Q: The target is a CRM domain-containing protein from a Gammaproteobacteria bacterium, and the binder is an antibody Fv, numbered sequentially along its heavy chain (HC) and light chain (LC).

Target: MHLSNADKKRFRTIGHKLNPVVIIAQKGLTENIRKEIERALTKQEVIKIKLITCSREDKKAMTEFICGKFGAQCIQSIGHMILLYRSSQKAEPRSS

Starting design: VH: EVQLQQSGPELVKPGASVKMSCKASGYNFDFYPHNWVKQSHGKSLEWIGRIYAAFDEIFYNQKFKGKATLTVDKSSRTAHMELRSLTSADSALYFCVRNIISRRYIKPYWGQGTTVTVSS VL: DILLTQSPAILSVSPGERVSFSCRASQSVGKRLHWYQQRTNGSPRLVIKYASELDSGIPSRFSGSGSGTDFTLSINSVESEDIADYYCQQHSPDGTTFGGGTKLEIK

The predicted pose of the binder on its target:
């Protein structure tokens, strides 16, 4: 499912007021963090995650990994925050 | 600044196993997939598999299932590959690669390679 | 597995000549085809990504084209530093494969 530009803009407005559901640091995606992200995406179509990374490249790599792992789309990336969208109607198997 | 330092050459007997290492520096080890690539005499390149340190998620080329075992040690930021039941066909140069190009561009970095020679 | 067939095995050209490397895929890979250079005793280095995009730091004399099953790497004026083996690489959900390589020699 792809989002229109209008939908992305609407979700970004909603996301501005969200608190991060998890903080991901140098340990990466621990099992507890993985479970919490999945729980949050099951309950909400848009969630915010804080990524404490050293570089823009590291943030890009972790964001791509998270999106792939959870079947989510990154709709905004500002500072240490990313917004993820996943349709509540969908569970997708992930391949490499 | 990104560096992958691979372990030194291995001379081993047929039937033995060998475990080689790839130590990473200059980046957050857990955030990136680490791939292994075999280069044989004729210079052909074969992808062996990749591992994500964050979950020990491993994807093998079917050809190398049962031959290669990929692991990581997050505390030392080191990826390992073990090759078992060595034959002369396993004599090759083995590369560790951070990100092989795939879905989206993230710059790949290659180690210097580890030579494995299986003596008959 | 998607088979990548590179031809010819060896290209022998004079400095300043244009050279083209061919890579054919056994089934469509869209633009998911990349080119690497490997000098003697060196590690592979990315040259062209996604069929036609020049990687950072690669001289503009290199270019790539193609989509689907037929792909070309070109060097429009070969220099001695370009002596190397060249490999194509594809990625798909089934995994990653490489072509057999083409050796570039300078006469």
């Amino acid at each position: 499912m792809h989002l229109s530009n209008a939908d992305k803009k609407r979700f970004r407005t909603i996301g501005h007021k969200l608190n991060p559901v998890v903080i991901i640091a140098q340990k990466g995606l621990t099992e507890n963090i993985r479970k919490e992200i999945e729980r949050a995406l099951t309950k909400q179509e848009v969630i915010k995650i804080k990524l404490i990374t050293c570089s823009r490249e590291d943030k890009k790599a972790m964001t791509e990994f998270i999106c792939g792992k959870f079947g989510a789309q990154c709709i905004q990336s500002i500072g240490h925050m990313i917004l993820l969208y996943r349709s509540s109607q969908k569970a997708e198997p992930r391949s490499s | 600044e990104v560096q992958l330092q691979q372990s030194g050459p291995e001379l081993v007997k047929p039937g033995a196993s060998v475990k080689m290492s790839c130590k990473a520096s200059g980046y957050n080890f857990d955030f990136y997939p680490h791939n292994w690539v075999k280069q044989s005499h004729g210079k052909s390149l074969e992808w062996i598999g990749r591992i994500y340190a964050a979950f020990d998620e491993i994807f093998y080329n079917q050809k190398f299932k049962g031959k290669a075992t990929l692991t990581v040690d997050k505390s030392s930021r080191t990826a390992h590959m073990e090759l078992r039941s060595l034959t002369s066909a396993d004599s090759a140069l083995y590369f560790c690669v951070r990100n092989i190009i795939s879905r989206r561009y993230i710059k790949p970095y290659w180690g210097q390679g580890t030579t494995v020679t299986v003596s008959s | 597995d998607i088979l990548l067939t590179q031809s010819p095995a060896i290209l022998s050209v004079s400095p300043g000549e244009r050279v083209s490397f061919s890579c054919r895929a056994s089934q469509s890979v869209g633009k998911r085809l990349h080119w690497y250079q490997q000098r003697t005793n060196g590690s592979p280095r990315l040259v062209i990504k996604y069929a036609s995009e020049l990687d950072s730091g690669i001289p503009s004399r290199f270019s790539g084209s193609g989509s689907g099953t037929d792909f070309t790497l070109s060097i429009n004026s070969v220099e001695s530093e370009d002596i190397a083996d060249y490999y194509c690489q594809q990625h798909s959900p089934d995994g990653t494969t490489f072509g057999g390589g083409t050796k570039l020699e300078i006469k």

How does it sit?

A: The HC loops cover a target helix. HC F31 and Y32 settle around target D58, while HC Y52, A54 and F55 gather around target F65. Salt bridges join HC E57, R98 and R104 to target K69, E57 and E64, respectively. All structures and binding effects here are model predictions, not laboratory measurements.

Q: HC E57, in CDR-H2, pairs with target K69. Does E57→K improve predicted recognition?

A: No, it worsens, and no reliable pose emerges. Losing the opposite charge beside target K69 is the likely cause. The starting design remains the parent sequence.

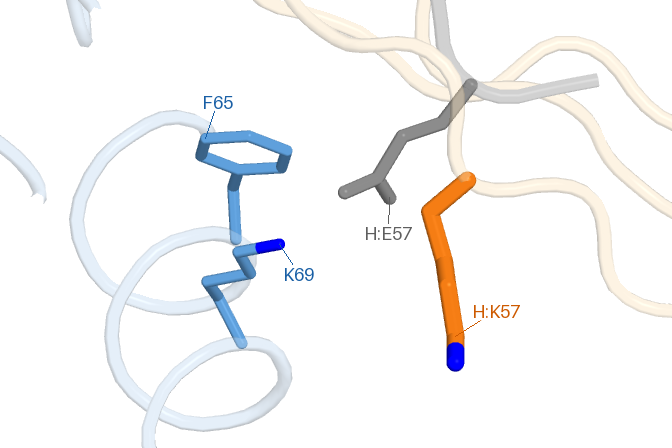
HC E57→K near target F65 and K69, with the old side chain gray, the new one orange and target residues blue. Here and below, any dashes link polar atoms that lie close in one sampled model; the text goes by what most predictions agree on, which may be fewer bonds.

Q: HC D30, in CDR-H1, grazes target Q26. Assume D30→N is introduced. Is binding predicted to drop?

A: No, it's predicted to rise, and this becomes the parent sequence. HC N30 hydrogen-bonds to the backbone of target Q26 and rests against K27, while HC N28 shifts from target D58 to that same backbone. The amide probably helps because it can donate a hydrogen bond, which charged aspartate cannot.

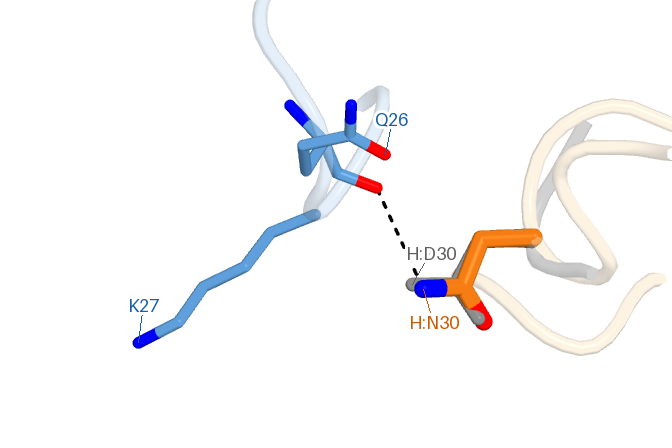
HC D30→N near target Q26 and K27.

Q: HC Y27 only brushes target D58, and LC S92 only brushes target S96. I'm worried HC Y27→A with LC S92→N might wreck binding. Should I be?

A: Yes, predicted binding worsens greatly, with no dependable pose, so both are discarded. Such faint contacts don't explain it. The tyrosine may support the shape of CDR-H1, but neither mutation can be blamed individually.

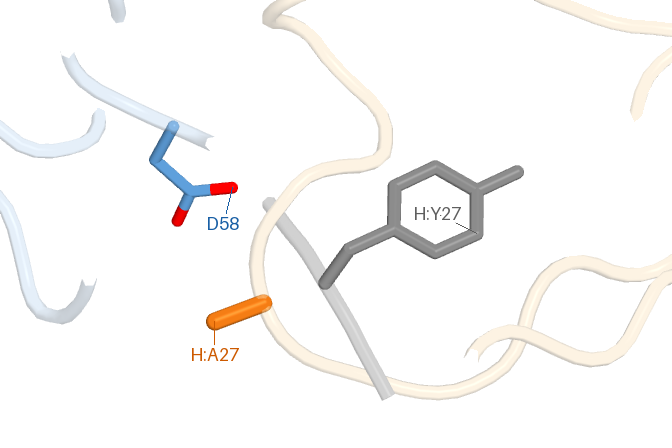
HC Y27→A near target D58, with the variant overlaid on the earlier pose.

Q: HC F31 lies against target A25, G28, T53, D58 and M62. HC Y32 touches target E57, D58 and A61, hydrogen-bonding to the first two. Gain, loss or no change from F31→L with Y32→L?

A: A large predicted loss, leaving the pose uncertain and the parent sequence as it was. Leucine lacks both the flat ring and the hydroxyl, so packing and hydrogen bonding may suffer together.

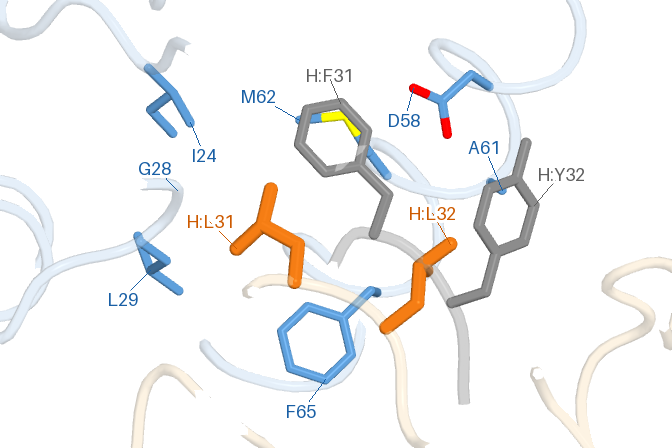
HC F31→L and Y32→L amid target I24, G28, L29, D58, A61, M62 and F65.

Q: HC R103, in CDR-H3, forms a salt bridge with target E64. Does R103→V impair binding?

A: No, predicted binding is left intact, and the parent sequence stands. Valine makes no lasting target contact, so that bridge seems dispensable, perhaps because neighboring HC R104 can also pair with target E64.

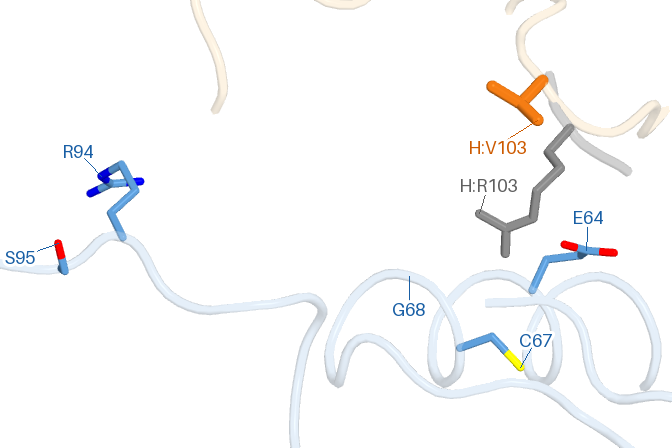
HC R103→V with target E64, C67, G68, R94 and S95.

Q: HC E57 still bridges to target K69. Does E57→L improve predicted recognition?

A: No, it worsens sharply, no convincing pose remains, and the glutamate stays. Since a neutral replacement hurts as well as a positive one, the missing salt bridge is a likelier explanation than repulsion alone.

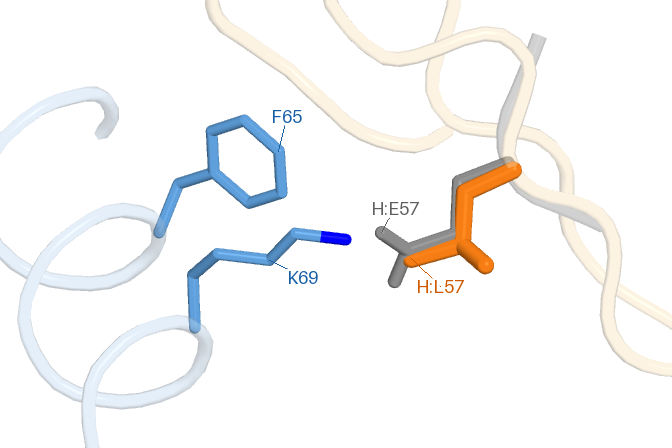
HC E57→L near target F65 and K69, with the variant overlaid on the earlier pose.

Q: HC I100 and I101, in CDR-H3, have no consistent target contact. Assume I100→V and I101→N are introduced together. Is binding predicted to drop?

A: No, it's predicted to rise greatly, and both enter the parent sequence. The pose shifts: HC V100 and P33 now meet target F65, and the HC N28 backbone hydrogen-bonds to target D58. HC Y52 bonds to the target L29 backbone, while HC Y32 loses its backbone partners and HC N101 makes no stable contact. A less bulky loop may seat better around target F65, though the credit belongs to the pair.

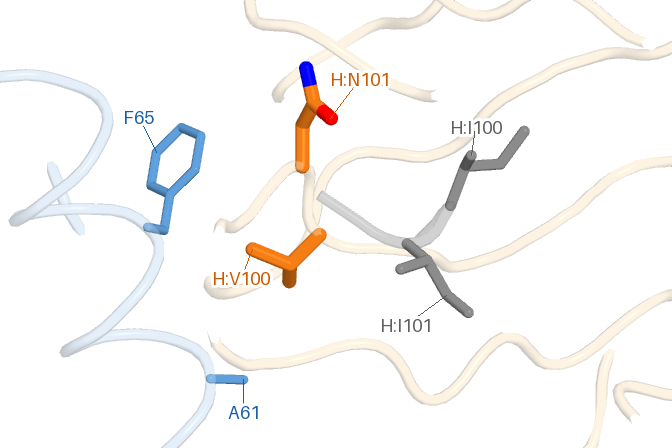
HC I100→V and I101→N near target A61 and F65, with the old binder overlaid on the new pose.

Q: HC P33, in CDR-H1, now touches target F65. Should I worry that P33→Y might wreck binding?

A: No, it's predicted to enhance binding, and it joins the parent sequence. Tyrosine keeps that contact, and HC V100, R104 and I106 gain packing against target A61, E64 and K60, respectively. HC Y52 loses its bond to target L29. An aromatic partner plausibly suits target F65 and helps CDR-H3 settle along the helix.

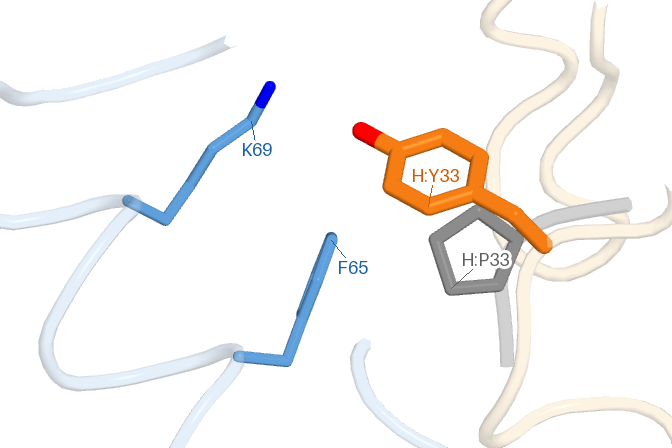
HC P33→Y near target F65 and K69.

Q: HC F55 spreads across target L29, T30, E31, R34 and K69, and HC N101 now hydrogen-bonds to target S96. Gain, loss or no change from F55→D with N101→S?

A: Essentially no predicted change, so neither is kept. HC D55 touches only target E31, and HC S101 loses hold of the target. HC Y52 and A54 pick up target L29, which may compensate, although opposing effects of the two mutations could also cancel.

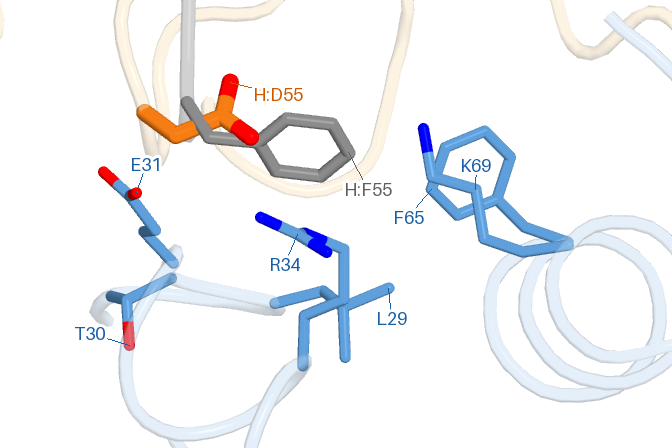
HC F55→D with target L29, T30, E31, R34, F65 and K69.

Q: HC Y32 hydrogen-bonds to target D58 and leans on A61. Does Y32→L alone impair binding?

A: Yes, predicted binding is severely impaired, with no trustworthy pose, so tyrosine stays. This position probably needs a ring against the helix and a donor for target D58. The mutation could account for the earlier double-leucine loss, leaving the effect of HC F31→L unresolved.

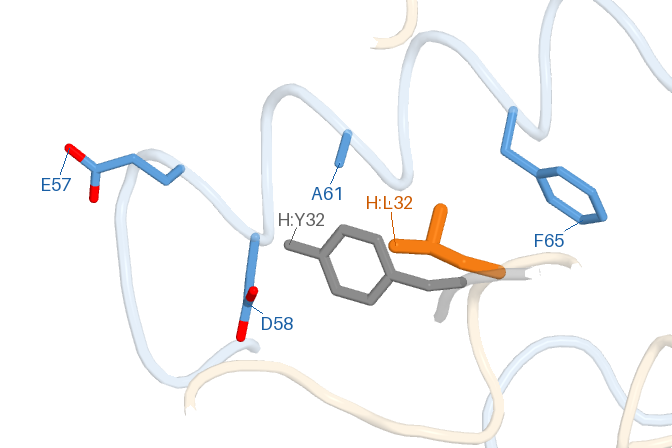
HC Y32→L with target E57, D58, A61 and F65.

Q: LC P93, in CDR-L3, skims target S95 and S96. Does P93→E improve predicted recognition?

A: No, it's about the same, and the parent sequence holds. Glutamate finds no steady partner, suggesting that this edge contributes little. The bridge from HC R104 to target E64 also disappears without evident cost.

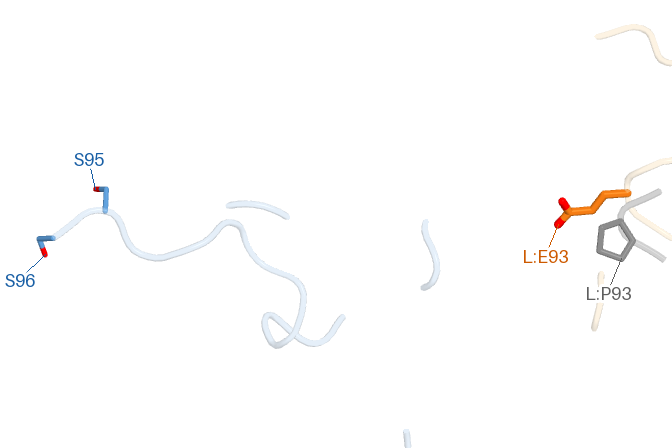
LC P93→E near target S95 and S96.

Q: HC Y52, in CDR-H2, rests on target F65. Assume Y52→F is introduced. Is binding predicted to drop?

A: Yes, it's predicted to drop steeply, so the mutation is rejected. The ring still meets target F65, but HC V100 loses that contact and HC I106 leaves target K60. The hydroxyl has no steady target partner in the parent sequence, so contacts don't fully explain this. It may help organize the binder's loops.

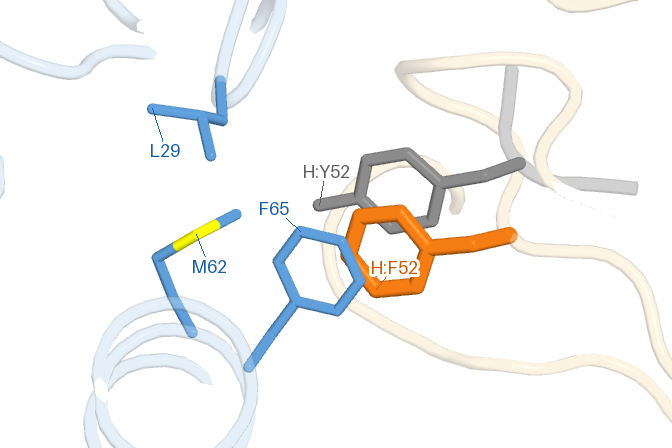
HC Y52→F with target L29, M62 and F65.

Q: HC I106, in CDR-H3, lies along target K60, A61 and E64. I'm worried about I106→L. Should I be?

A: No, it seems to leave predicted binding alone, and the parent sequence is unchanged. Leucine loses those contacts, but HC Y105 takes over target K60 and A61, probably making up the difference.

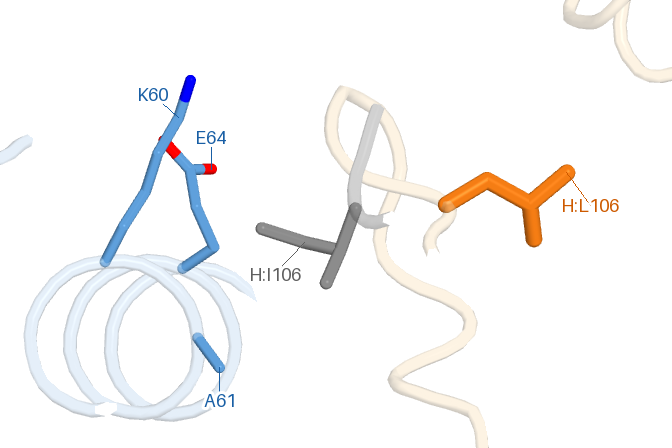
HC I106→L with target K60, A61 and E64.

Q: HC R103 now has no persistent target contact. Gain, loss or no change from R103→E?

A: No appreciable predicted change, so it isn't carried forward. Glutamate finds no partner either, and HC V100 slips off target A61 and F65. With positive, neutral and negative side chains all tolerated, this position appears peripheral.

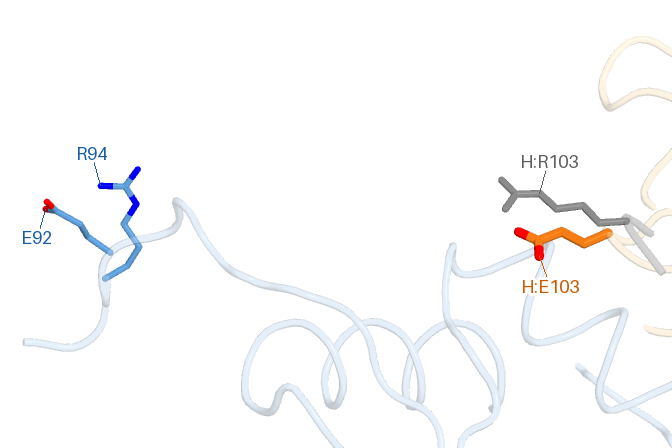
HC R103→E with target E92 and R94.

Q: HC N28 hydrogen-bonds to the target Q26 backbone and, through its own backbone, to target D58. Does N28→Y impair binding?

A: No, predicted binding stays about level, and the parent sequence is retained. Tyrosine keeps the bond to target D58 and packs against A25, Q26, T53, C54 and D58. However, HC N28 and N30 both lose their bonds to target Q26, with N30 turning to the K27 backbone. Added packing seems to offset the lost bonding.

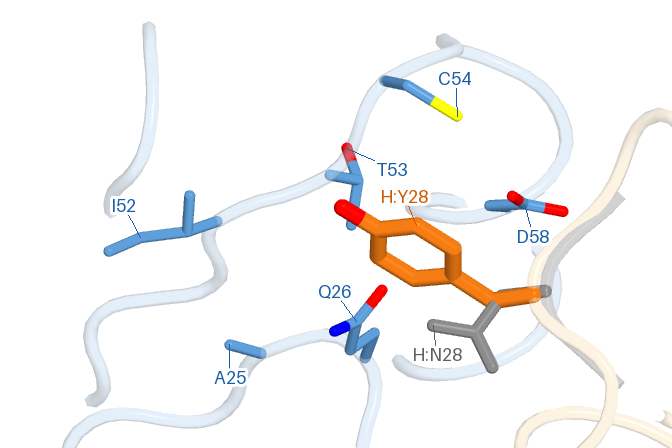
HC N28→Y with target A25, Q26, I52, T53, C54 and D58.

Q: Which design comes out best overall?

A: The one carrying HC D30→N, P33→Y, I100→V and I101→N. Its predicted binding is far better than the starting design's, and its modelled interface is confident.

Final design: VH: EVQLQQSGPELVKPGASVKMSCKASGYNFNFYYHNWVKQSHGKSLEWIGRIYAAFDEIFYNQKFKGKATLTVDKSSRTAHMELRSLTSADSALYFCVRNVNSRRYIKPYWGQGTTVTVSS VL: DILLTQSPAILSVSPGERVSFSCRASQSVGKRLHWYQQRTNGSPRLVIKYASELDSGIPSRFSGSGSGTDFTLSINSVESEDIADYYCQQHSPDGTTFGGGTKLEIK

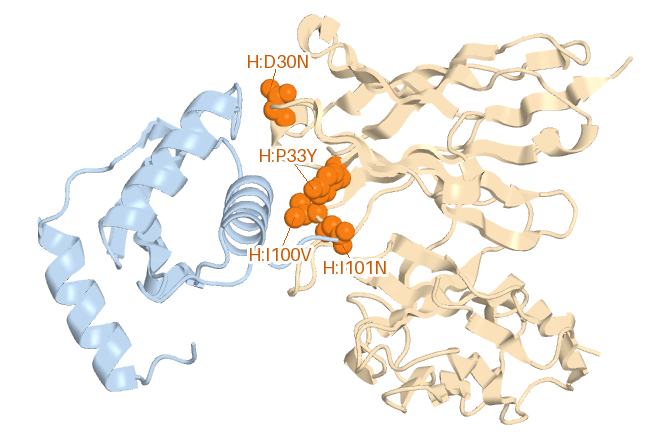
The whole final complex, with the target pale blue, the binder pale orange and side chains that differ from the start as orange spheres.

Q: What does this target want from a binder?

A: The predictions favor a heavy-chain grip on the target helix from D58 to K69. That means tyrosine at HC 32 for target D58 and A61, tyrosines at HC 33 and 52 around target F65, and an acidic side chain at HC 57 for target K69. They also favor an amide at HC 30 for the target Q26 backbone, and valine with asparagine at HC 100 and 101, supported as a pair.

HC 28, 103 and 106 and LC 93 tolerate the replacements tried, without predicted gain. Avoid removing the negative charge at HC 57, the tyrosine at HC 32 or even just the hydroxyl at HC 52, and be wary of combining HC Y27→A with LC S92→N.